Nanobody substitutions at the terminal helices of a copepod profilin

A phenylalanine near the C-terminus of the target, the actin-binding protein profilin from Calanoida, lay among several side chains of the starting nanobody. Its helix and the N-terminal helix formed most of the site. All structures and binding effects described here came from computation, not experiment.

Target sequence: MSWQQYVDTQMIQKQMSKAAIAGQDGSIWAKSNGFNLTPDEVKKILDSYNDPSILASGGINIEGRKYFFLSGTDDVIRGKQGKGGVHLVKTTQTLLIGIYEEPMAPAQAATITESLGEYLKGFGY

Starting nanobody: QVQLVESGGGLVQAGGSLTLSCVASGRTFSIYVMGWFRQAPGKEREFVAAISWDFGFTNYADSVKGRFTISRDDAKNTVYLQMNSLKPEETAVYYCAAMEYVGAPSRPSNYDYWGQGTQVTVSS

The two are predicted to dock like this:
Amino acid sequence: MSWQQYVDTQMIQKQMSKAAIAGQDGSIWAKSNGFNLTPDEVKKILDSYNDPSILASGGINIEGRKYFFLSGTDDVIRGKQGKGGVHLVKTTQTLLIGIYEEPMAPAQAATITESLGEYLKGFGY
Amino acid sequence: QVQLVESGGGLVQAGGSLTLSCVASGRTFSIYVMGWFRQAPGKEREFVAAISWDFGFTNYADSVKGRFTISRDDAKNTVYLQMNSLKPEETAVYYCAAMEYVGAPSRPSNYDYWGQGTQVTVSS
């Protein structure tokens, strides 16, 4: 299986609107069709895990759109935009990015993204 | 539906070795992880080892690292657990499990299919 297959089967088929798996150097390993995520946006998200004040002042920028910062832990950052949002999971070697929209609830997006994250962490990724 | 059949259990003396096998059949193309768990009487089911099917990545419980090796034979839809330097406390029923929907490999609740188990008895 490829990294694209994980995006497709473990996130998009489970009804995430857009999804990506990125390396912690900002490189995008795989992403859903039409997801205009940039490596610079990935790098800024990764910087936020080291300096959360970035989130409070600037939010989370993805596809040039701003998501309002809701909360975070060492590994998880959550953002909101209208009735949708973004769920970000940092693993050992990756950043998982899940965009969700109505009718998906934030808890469903969390379960989908974090389950893939725990799988990757469990195998050292 | 996926069926899992373990074999290779038995009686072995402490310090000995044993190889378990698990043959998967049915809709095996949907399986992402194969794992081994064990359950001693009166105890909860305990993670032993897991292998990702396509990448071959492995994870082991700390108590078995360096002594147990999980491997696979993709052509036979079989996963193996080589157990060396066995200890009496490793006496348990060993279960093979398969994961269709990914999650942490050490959590039994993340596994969708389970075998019937094979008894391993390590005598002192």

Numbering runs sequentially along each chain rather than following an antibody scheme. Substitutions were always in the nanobody, and each candidate was compared with the parent sequence, the best design up to that point.

The first candidate combined Asp54Asn in CDR2 with Pro105Leu in CDR3. Asp54 had touched the target's Met1, and Pro105 its Gly122 and Phe123. Scored against the target, the variant showed a predicted gain in affinity and became the parent sequence. Both new residues kept the same partners. Leucine may have covered the phenyl ring better, or losing a charge beside methionine may have helped, but the two effects were not separated.

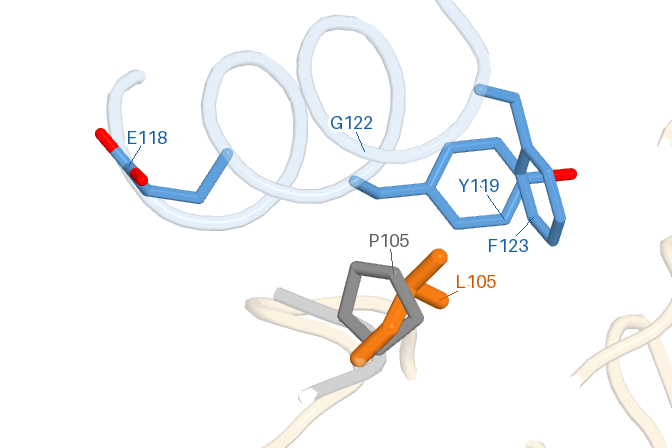
Pro105Leu beside the target's Glu118, Tyr119, Gly122 and Phe123, with the old side chain gray, the new one orange and target residues blue. Dashes in these pictures mark polar contacts in a single prediction; a bond that most other predictions lack is treated as absent in the text.

Ala50Val and Asn54Trp changed CDR2 residues that touched the target's Phe123 and Met1, respectively. This variant was predicted to bind far worse. Val50 still met Phe123, while Trp54 lay against the target's Gln5 and Tyr6, and the binder's Asn59 lost contact with Phe123. Either larger side chain could have crowded the loop.

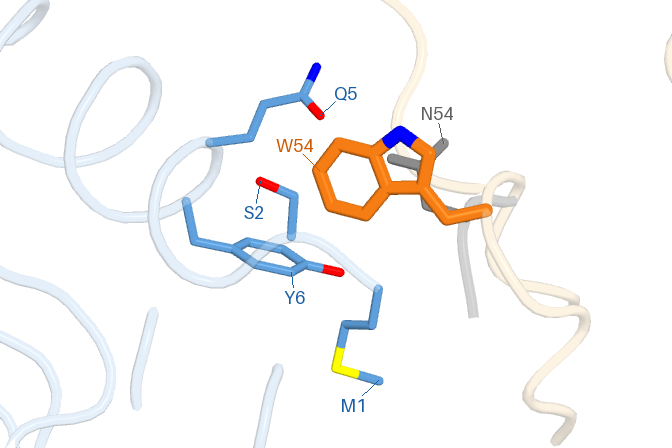
Asn54Trp with the target's Met1, Ser2, Gln5 and Tyr6.

Phe57Tyr came with Asn59Glu, both in CDR2. Phe57 had rested against the target's Phe123 and Tyr125, while Asn59 touched Phe123 and hydrogen-bonded to the Gly122 backbone. After these substitutions, computed affinity was far lower, and no reliable binding arrangement emerged. Glutamate lacks asparagine's hydrogen-bond donor, a plausible but unisolated cause.

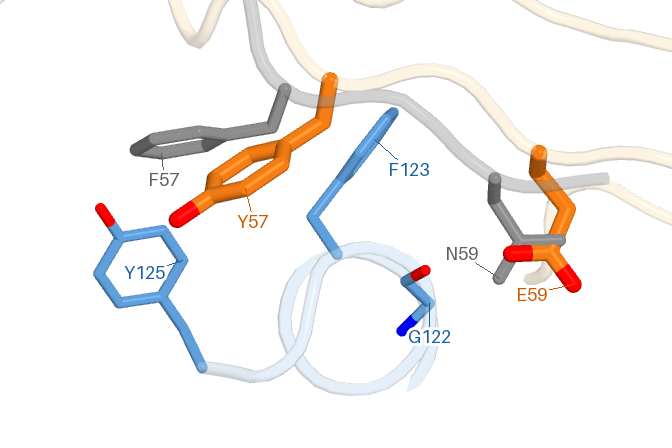
Phe57Tyr and Asn59Glu near the target's Gly122, Phe123 and Tyr125.

Val33Ile altered a CDR1 residue lying against the target's Tyr119 and Phe123, and Asn59Ile replaced the side chain bonded to its Gly122. The pair amounted to a large downgrade in predicted binding, with no dependable placement of the nanobody. Ile59 could not form that hydrogen bond, and Ile33 may have been too large for its space.

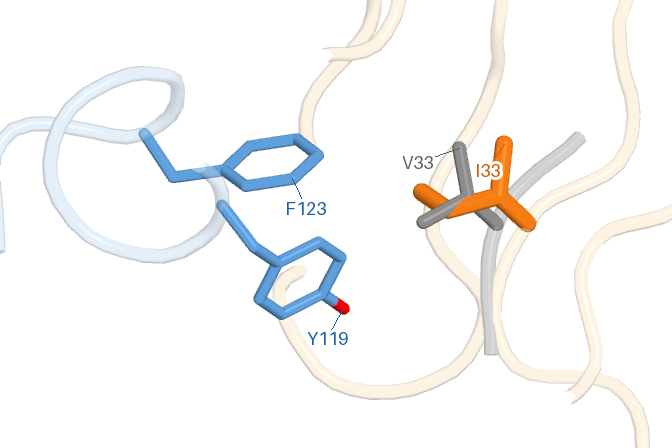
Val33Ile beside the target's Tyr119 and Phe123.

Val33Thr changed the same neighbor of the target's Tyr119 and Phe123, while Leu105Pro restored the original residue over its Gly122 and Phe123. Introducing both left predicted affinity about the same, and the parent sequence stayed. Threonine, similar in shape to valine, kept both contacts and hydrogen-bonded to Tyr119, and Pro105 kept its partners. However, hydrogen bonds from the binder's Tyr32 and Glu100 to the target's Thr9 and Gln10 disappeared, so gains and losses may have canceled.

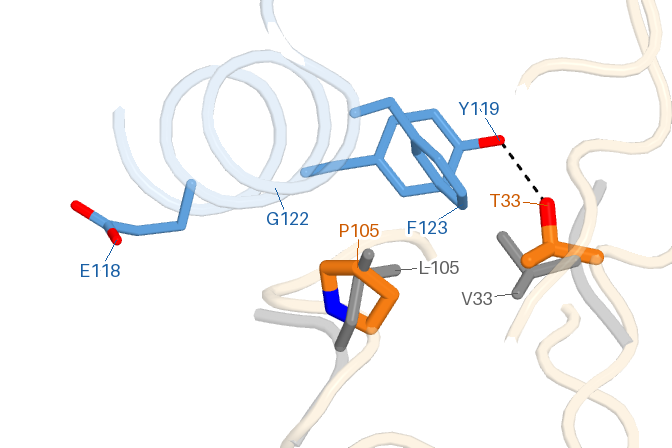
Leu105Pro and Val33Thr with the target's Glu118, Tyr119, Gly122 and Phe123.

Ala50Ile alone changed a small CDR2 side chain next to the target's Phe123. It was expected to leave the nanobody less able to bind. Ile50 retained the contact, but the binder's Asn59 lost its own, and Phe55 gained contacts with the target's Leu120, Phe123 and Tyr125. Together with the valine variant, this suggested little room for branching at position 50.

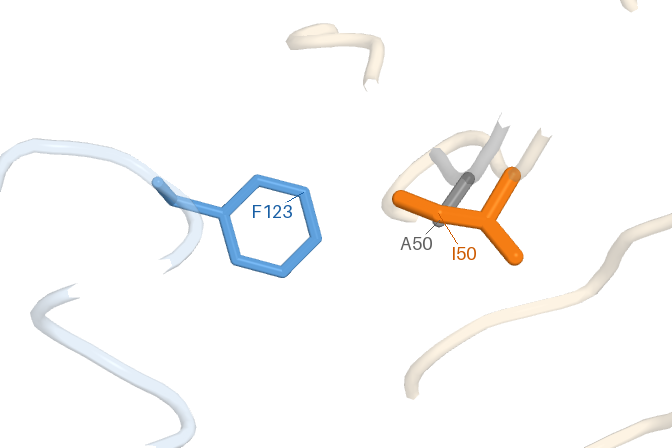
Ala50Ile next to the target's Phe123.

Another candidate carried Thr58Tyr in CDR2 with Val102Ala, Gly103Phe and Leu105Glu in CDR3. On the target, Thr58 had grazed Phe123, and Gly103 had skimmed Ser115, Glu118 and Tyr119. Val102 had touched Gln10, Leu116 and Tyr119, with a backbone hydrogen bond to Gln10, and Leu105 had covered Gly122 and Phe123. The computed result was a large loss in affinity, without a credible complex. Lost hydrophobic contact, added bulk and a charge near Glu118 were all possible causes.

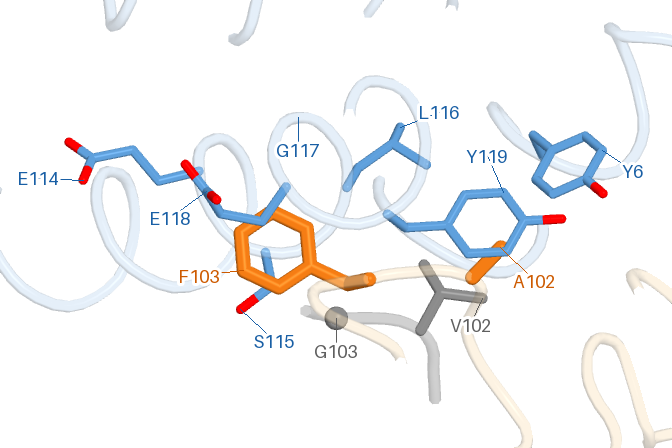
Gly103Phe and Val102Ala, laid onto the earlier design's pose, near the target's Ser115, Leu116, Glu118 and Tyr119.

Tyr32Leu was paired with Asn54Asp. In CDR1, Tyr32 had hydrogen-bonded to the target's Gln5 and Thr9 and touched its Tyr6, while Asn54 met its Met1. This variant was predicted to bind worse. Leu32 contacted Tyr6 and Gln10 without the hydrogen bonds, and Asp54 only brushed Gln5. The lost bonds or the returning charge could have been responsible.

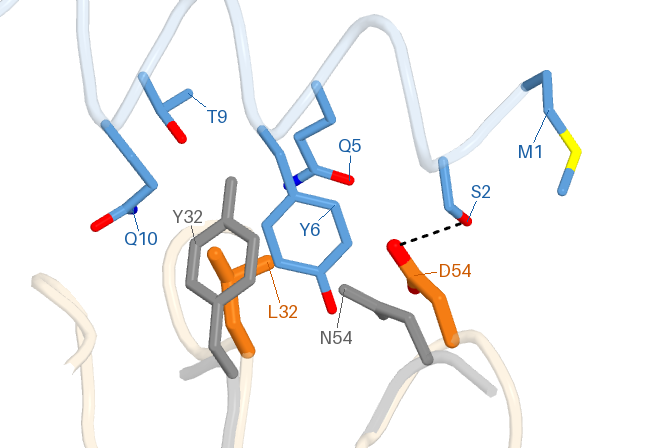
Tyr32Leu and Asn54Asp with the target's Met1, Gln5, Tyr6, Thr9 and Gln10.

Ile31Ser in CDR1 accompanied Tyr101Arg, Gly103Ser and Ala104Ser in CDR3. Ile31 had no consistent partner, Tyr101 lay along the target's Lys14, and the other two skimmed its Ser115, Glu118 and Tyr119. Afterward, modelled affinity was far lower. The nanobody shifted, the serines made only glancing contacts, and Arg101 held no partner. Repulsion between arginine and Lys14 may have contributed.

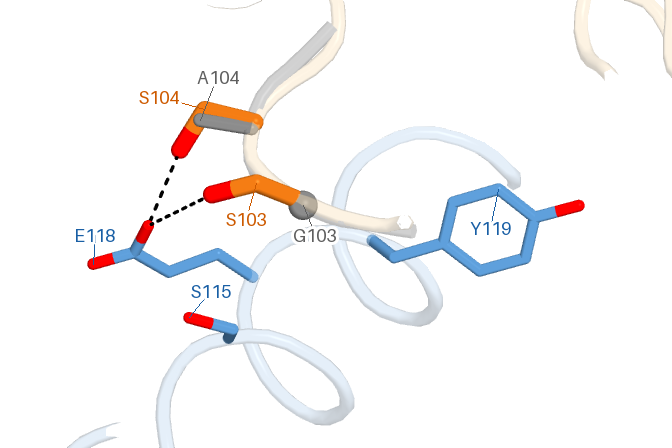
Gly103Ser and Ala104Ser facing the target's Ser115, Glu118 and Tyr119.

Gly103Met alone changed the CDR3 residue skimming the target's Ser115, Glu118 and Tyr119. It was a large downgrade to predicted binding, and the nanobody could not be placed with confidence. The loop probably ran too close to the helix to accommodate a long side chain.

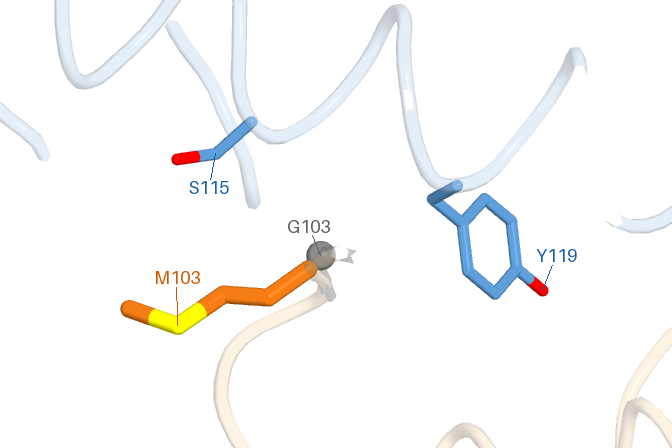
Gly103Met near the target's Ser115 and Tyr119.

Thr58Ile altered a CDR2 residue that only grazed the target's Phe123. Introducing it kept computed affinity about the same, and it was not carried forward. Isoleucine made equally slight contact, suggesting that this side chain contributed little to the interface.

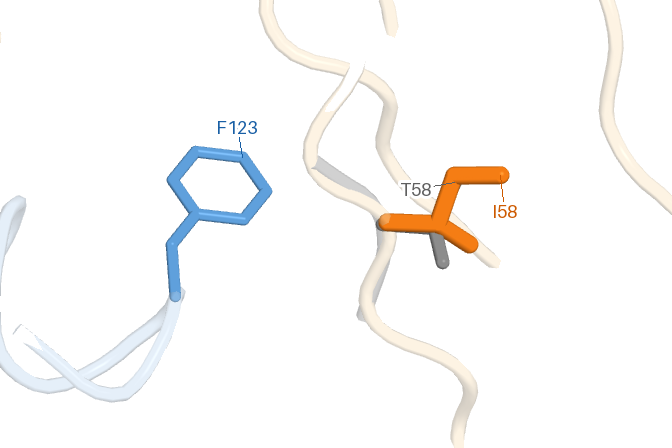
Thr58Ile near the target's Phe123.

Leu105Phe replaced the CDR3 side chain covering the target's Gly122 and Phe123. The variant was expected to be far less able to bind. Phe105 kept both partners, while the binder's Asn59 lost contact with Phe123. These contacts hardly explained so large a drop, though a rigid aromatic ring may have fitted less well than leucine or proline.

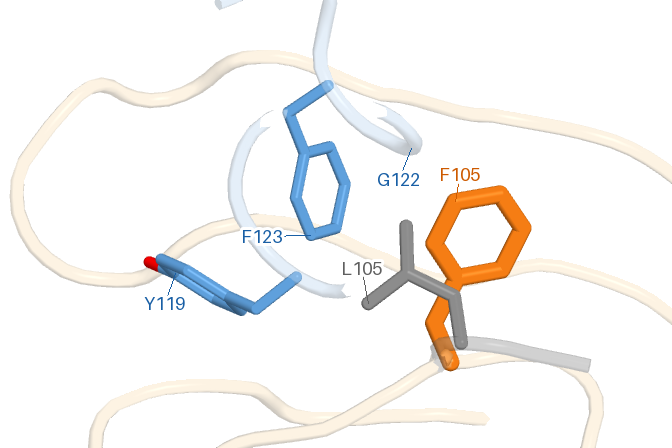
Leu105Phe with the target's Tyr119, Gly122 and Phe123.

Tyr32Arg, Ser52Tyr, Asn54Ser and Phe57Leu came together across CDR1 and CDR2. On the target, Tyr32 had engaged Gln5, Tyr6 and Thr9, Ser52 had touched Phe123, Asn54 had met Met1, and Phe57 had reached Phe123 and Tyr125. The prediction was a large loss in affinity, with no trustworthy arrangement. Tyrosine may have overfilled the space at position 52, although no single substitution could be blamed.

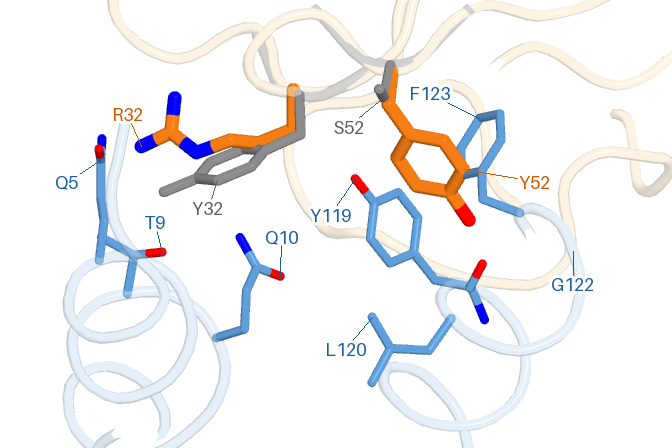
Tyr32Arg and Ser52Tyr, laid onto the earlier design's pose, near the target's Gln5, Thr9, Tyr119 and Phe123.

Phe55Ile changed the CDR2 ring that lay against the target's Trp3 and Tyr6. This variant was modelled to bind worse. Ile55 reached only the target's Met1, suggesting that the broad aromatic face was needed to engage those two rings.

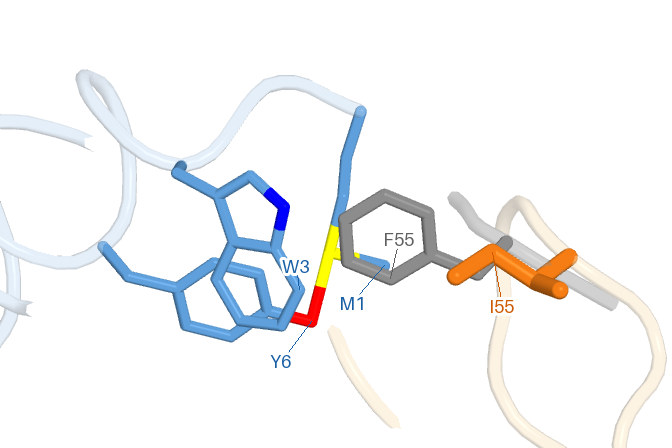
Phe55Ile beside the target's Met1, Trp3 and Tyr6.

Phe57Thr changed the nearby CDR2 ring, which touched the target's Phe123 and Tyr125. After this substitution, predicted affinity was higher, and the candidate became the parent sequence. Thr57 only brushed Phe123, and the binder's Ala50 and Asn59 lost contact with it, but Phe55 now also reached the target's Tyr119 and Tyr125. The smaller neighbor apparently let Phe55 settle between the helices.

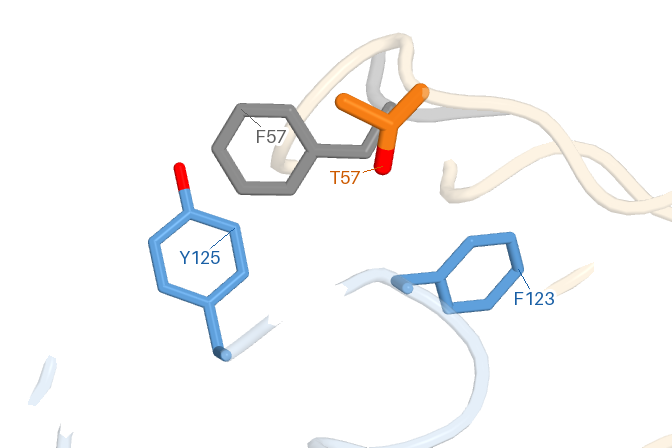
Phe57Thr near the target's Phe123 and Tyr125.

Tyr32His, Phe55Leu, Ala104Asp and Leu105Asp spanned all three CDRs. On the target, Tyr32 had engaged Gln5, Tyr6 and Thr9, and Phe55 had contacted Trp3, Tyr6, Tyr119 and Tyr125. Ala104 had skimmed Ser115, Glu118 and Tyr119, and Leu105 had covered Gly122 and Phe123. The set was a large downgrade to computed binding and gave no reliable complex. Removing the ring at position 55 and placing acids near Glu118 were both plausible causes.

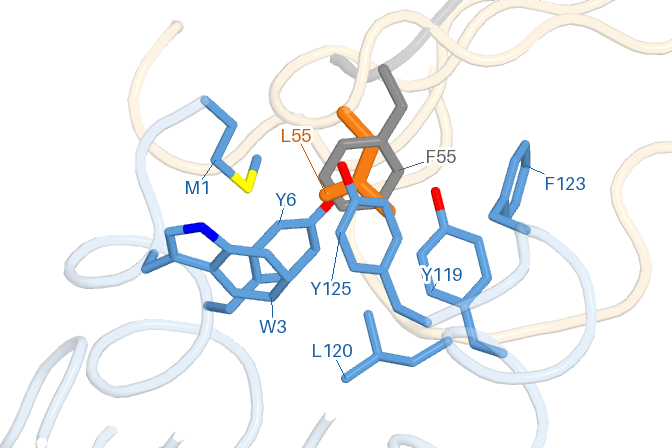
Phe55Leu among the target's Trp3, Tyr6, Tyr119, Leu120, Phe123 and Tyr125.

Tyr32Leu was next combined with Trp53Leu in CDR2 and Met99Gln and Gly103Ser in CDR3. Tyr32 had the same partners, Trp53 and Met99 had no lasting ones, and Gly103 skimmed the target's Ser115, Glu118 and Tyr119. Introducing the four raised predicted affinity, making this the parent sequence. Leu32 touched the target's Tyr6, Gln99 brushed Tyr119, Ser103 rested against Ser115, and Leu53 made no steady contact. The binder's Ser52 also hydrogen-bonded to Tyr119, and Ala104 met Glu118. A closer fit along the C-terminal helix may have outweighed Tyr32's lost hydrogen bonds. Both Leu32 and Ser103 had appeared in poorer candidates, so credit belonged to the combination.

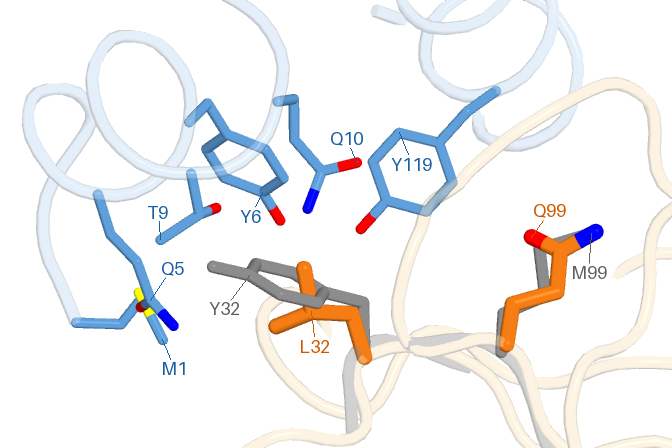
Tyr32Leu and Met99Gln with the target's Gln5, Tyr6, Thr9, Gln10 and Tyr119.

Leu32Met, Thr57Ser, Val102Ala and Ser103Gly changed residues that respectively touched the target's Tyr6, grazed Phe123, engaged Gln10, Leu116 and Tyr119, and met Ser115. The variant was expected to be far less able to bind. Met32 spread across the target's Met1, Tyr6, Gln10 and Tyr119, while Ser57 and Gly103 made only light contact. Ala102 kept the backbone hydrogen bond to Gln10 but no longer nestled against that residue. Thinner CDR3 contact may have cost more than methionine added.

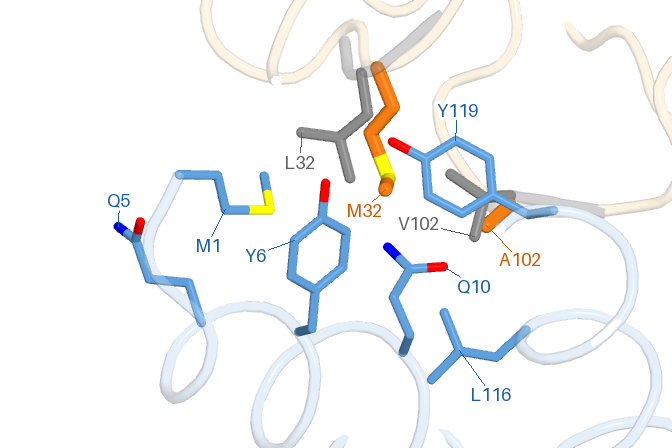
Val102Ala and Leu32Met with the target's Met1, Tyr6, Gln10, Leu116 and Tyr119.

The best design overall carried Tyr32Leu, Trp53Leu, Asp54Asn, Phe57Thr, Met99Gln, Gly103Ser and Pro105Leu. It was predicted to bind far better than the starting nanobody, with a confidently modelled interface.

Final nanobody: QVQLVESGGGLVQAGGSLTLSCVASGRTFSILVMGWFRQAPGKEREFVAAISLNFGTTNYADSVKGRFTISRDDAKNTVYLQMNSLKPEETAVYYCAAQEYVSALSRPSNYDYWGQGTQVTVSS

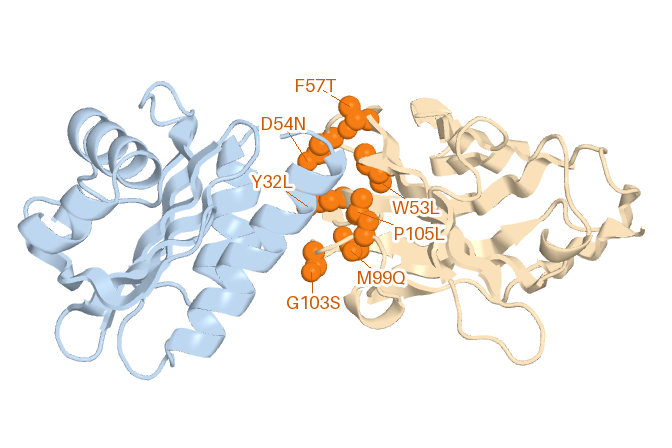
The final complex, with the target pale blue, the nanobody pale orange and side chains that differ from the start as orange spheres.

The predictions favored an aromatic residue at binder position 55, reaching the target's Trp3, Tyr6, Tyr119, Leu120 and Tyr125, with a small threonine nearby at 57. Around the target's Tyr119 and Phe123, they favored compact side chains such as Val33, Ala50 and the hydrogen-bonding Ser52, with Leu105 covering Gly122 and Phe123. The best design also had neutral amides at 54 and 59, bonded to the target's Tyr6 and Gly122 backbone. In CDR3, Val102 fitted against the target's Gln10, Leu116 and Tyr119, the backbone at 100 and 102 bonded to Gln10, and Tyr101 engaged Gln13 and Lys14.

Single substitutions argued against isoleucine at 50 or 55, a long side chain at 103 and phenylalanine at 105. Combined substitutions argued less firmly against replacing Asn59, shrinking Val102, or placing arginine at 101 or acids at 104 and 105. Overall, the predictions favored one well-seated ring, with modestly sized side chains close against the target's C-terminal helix.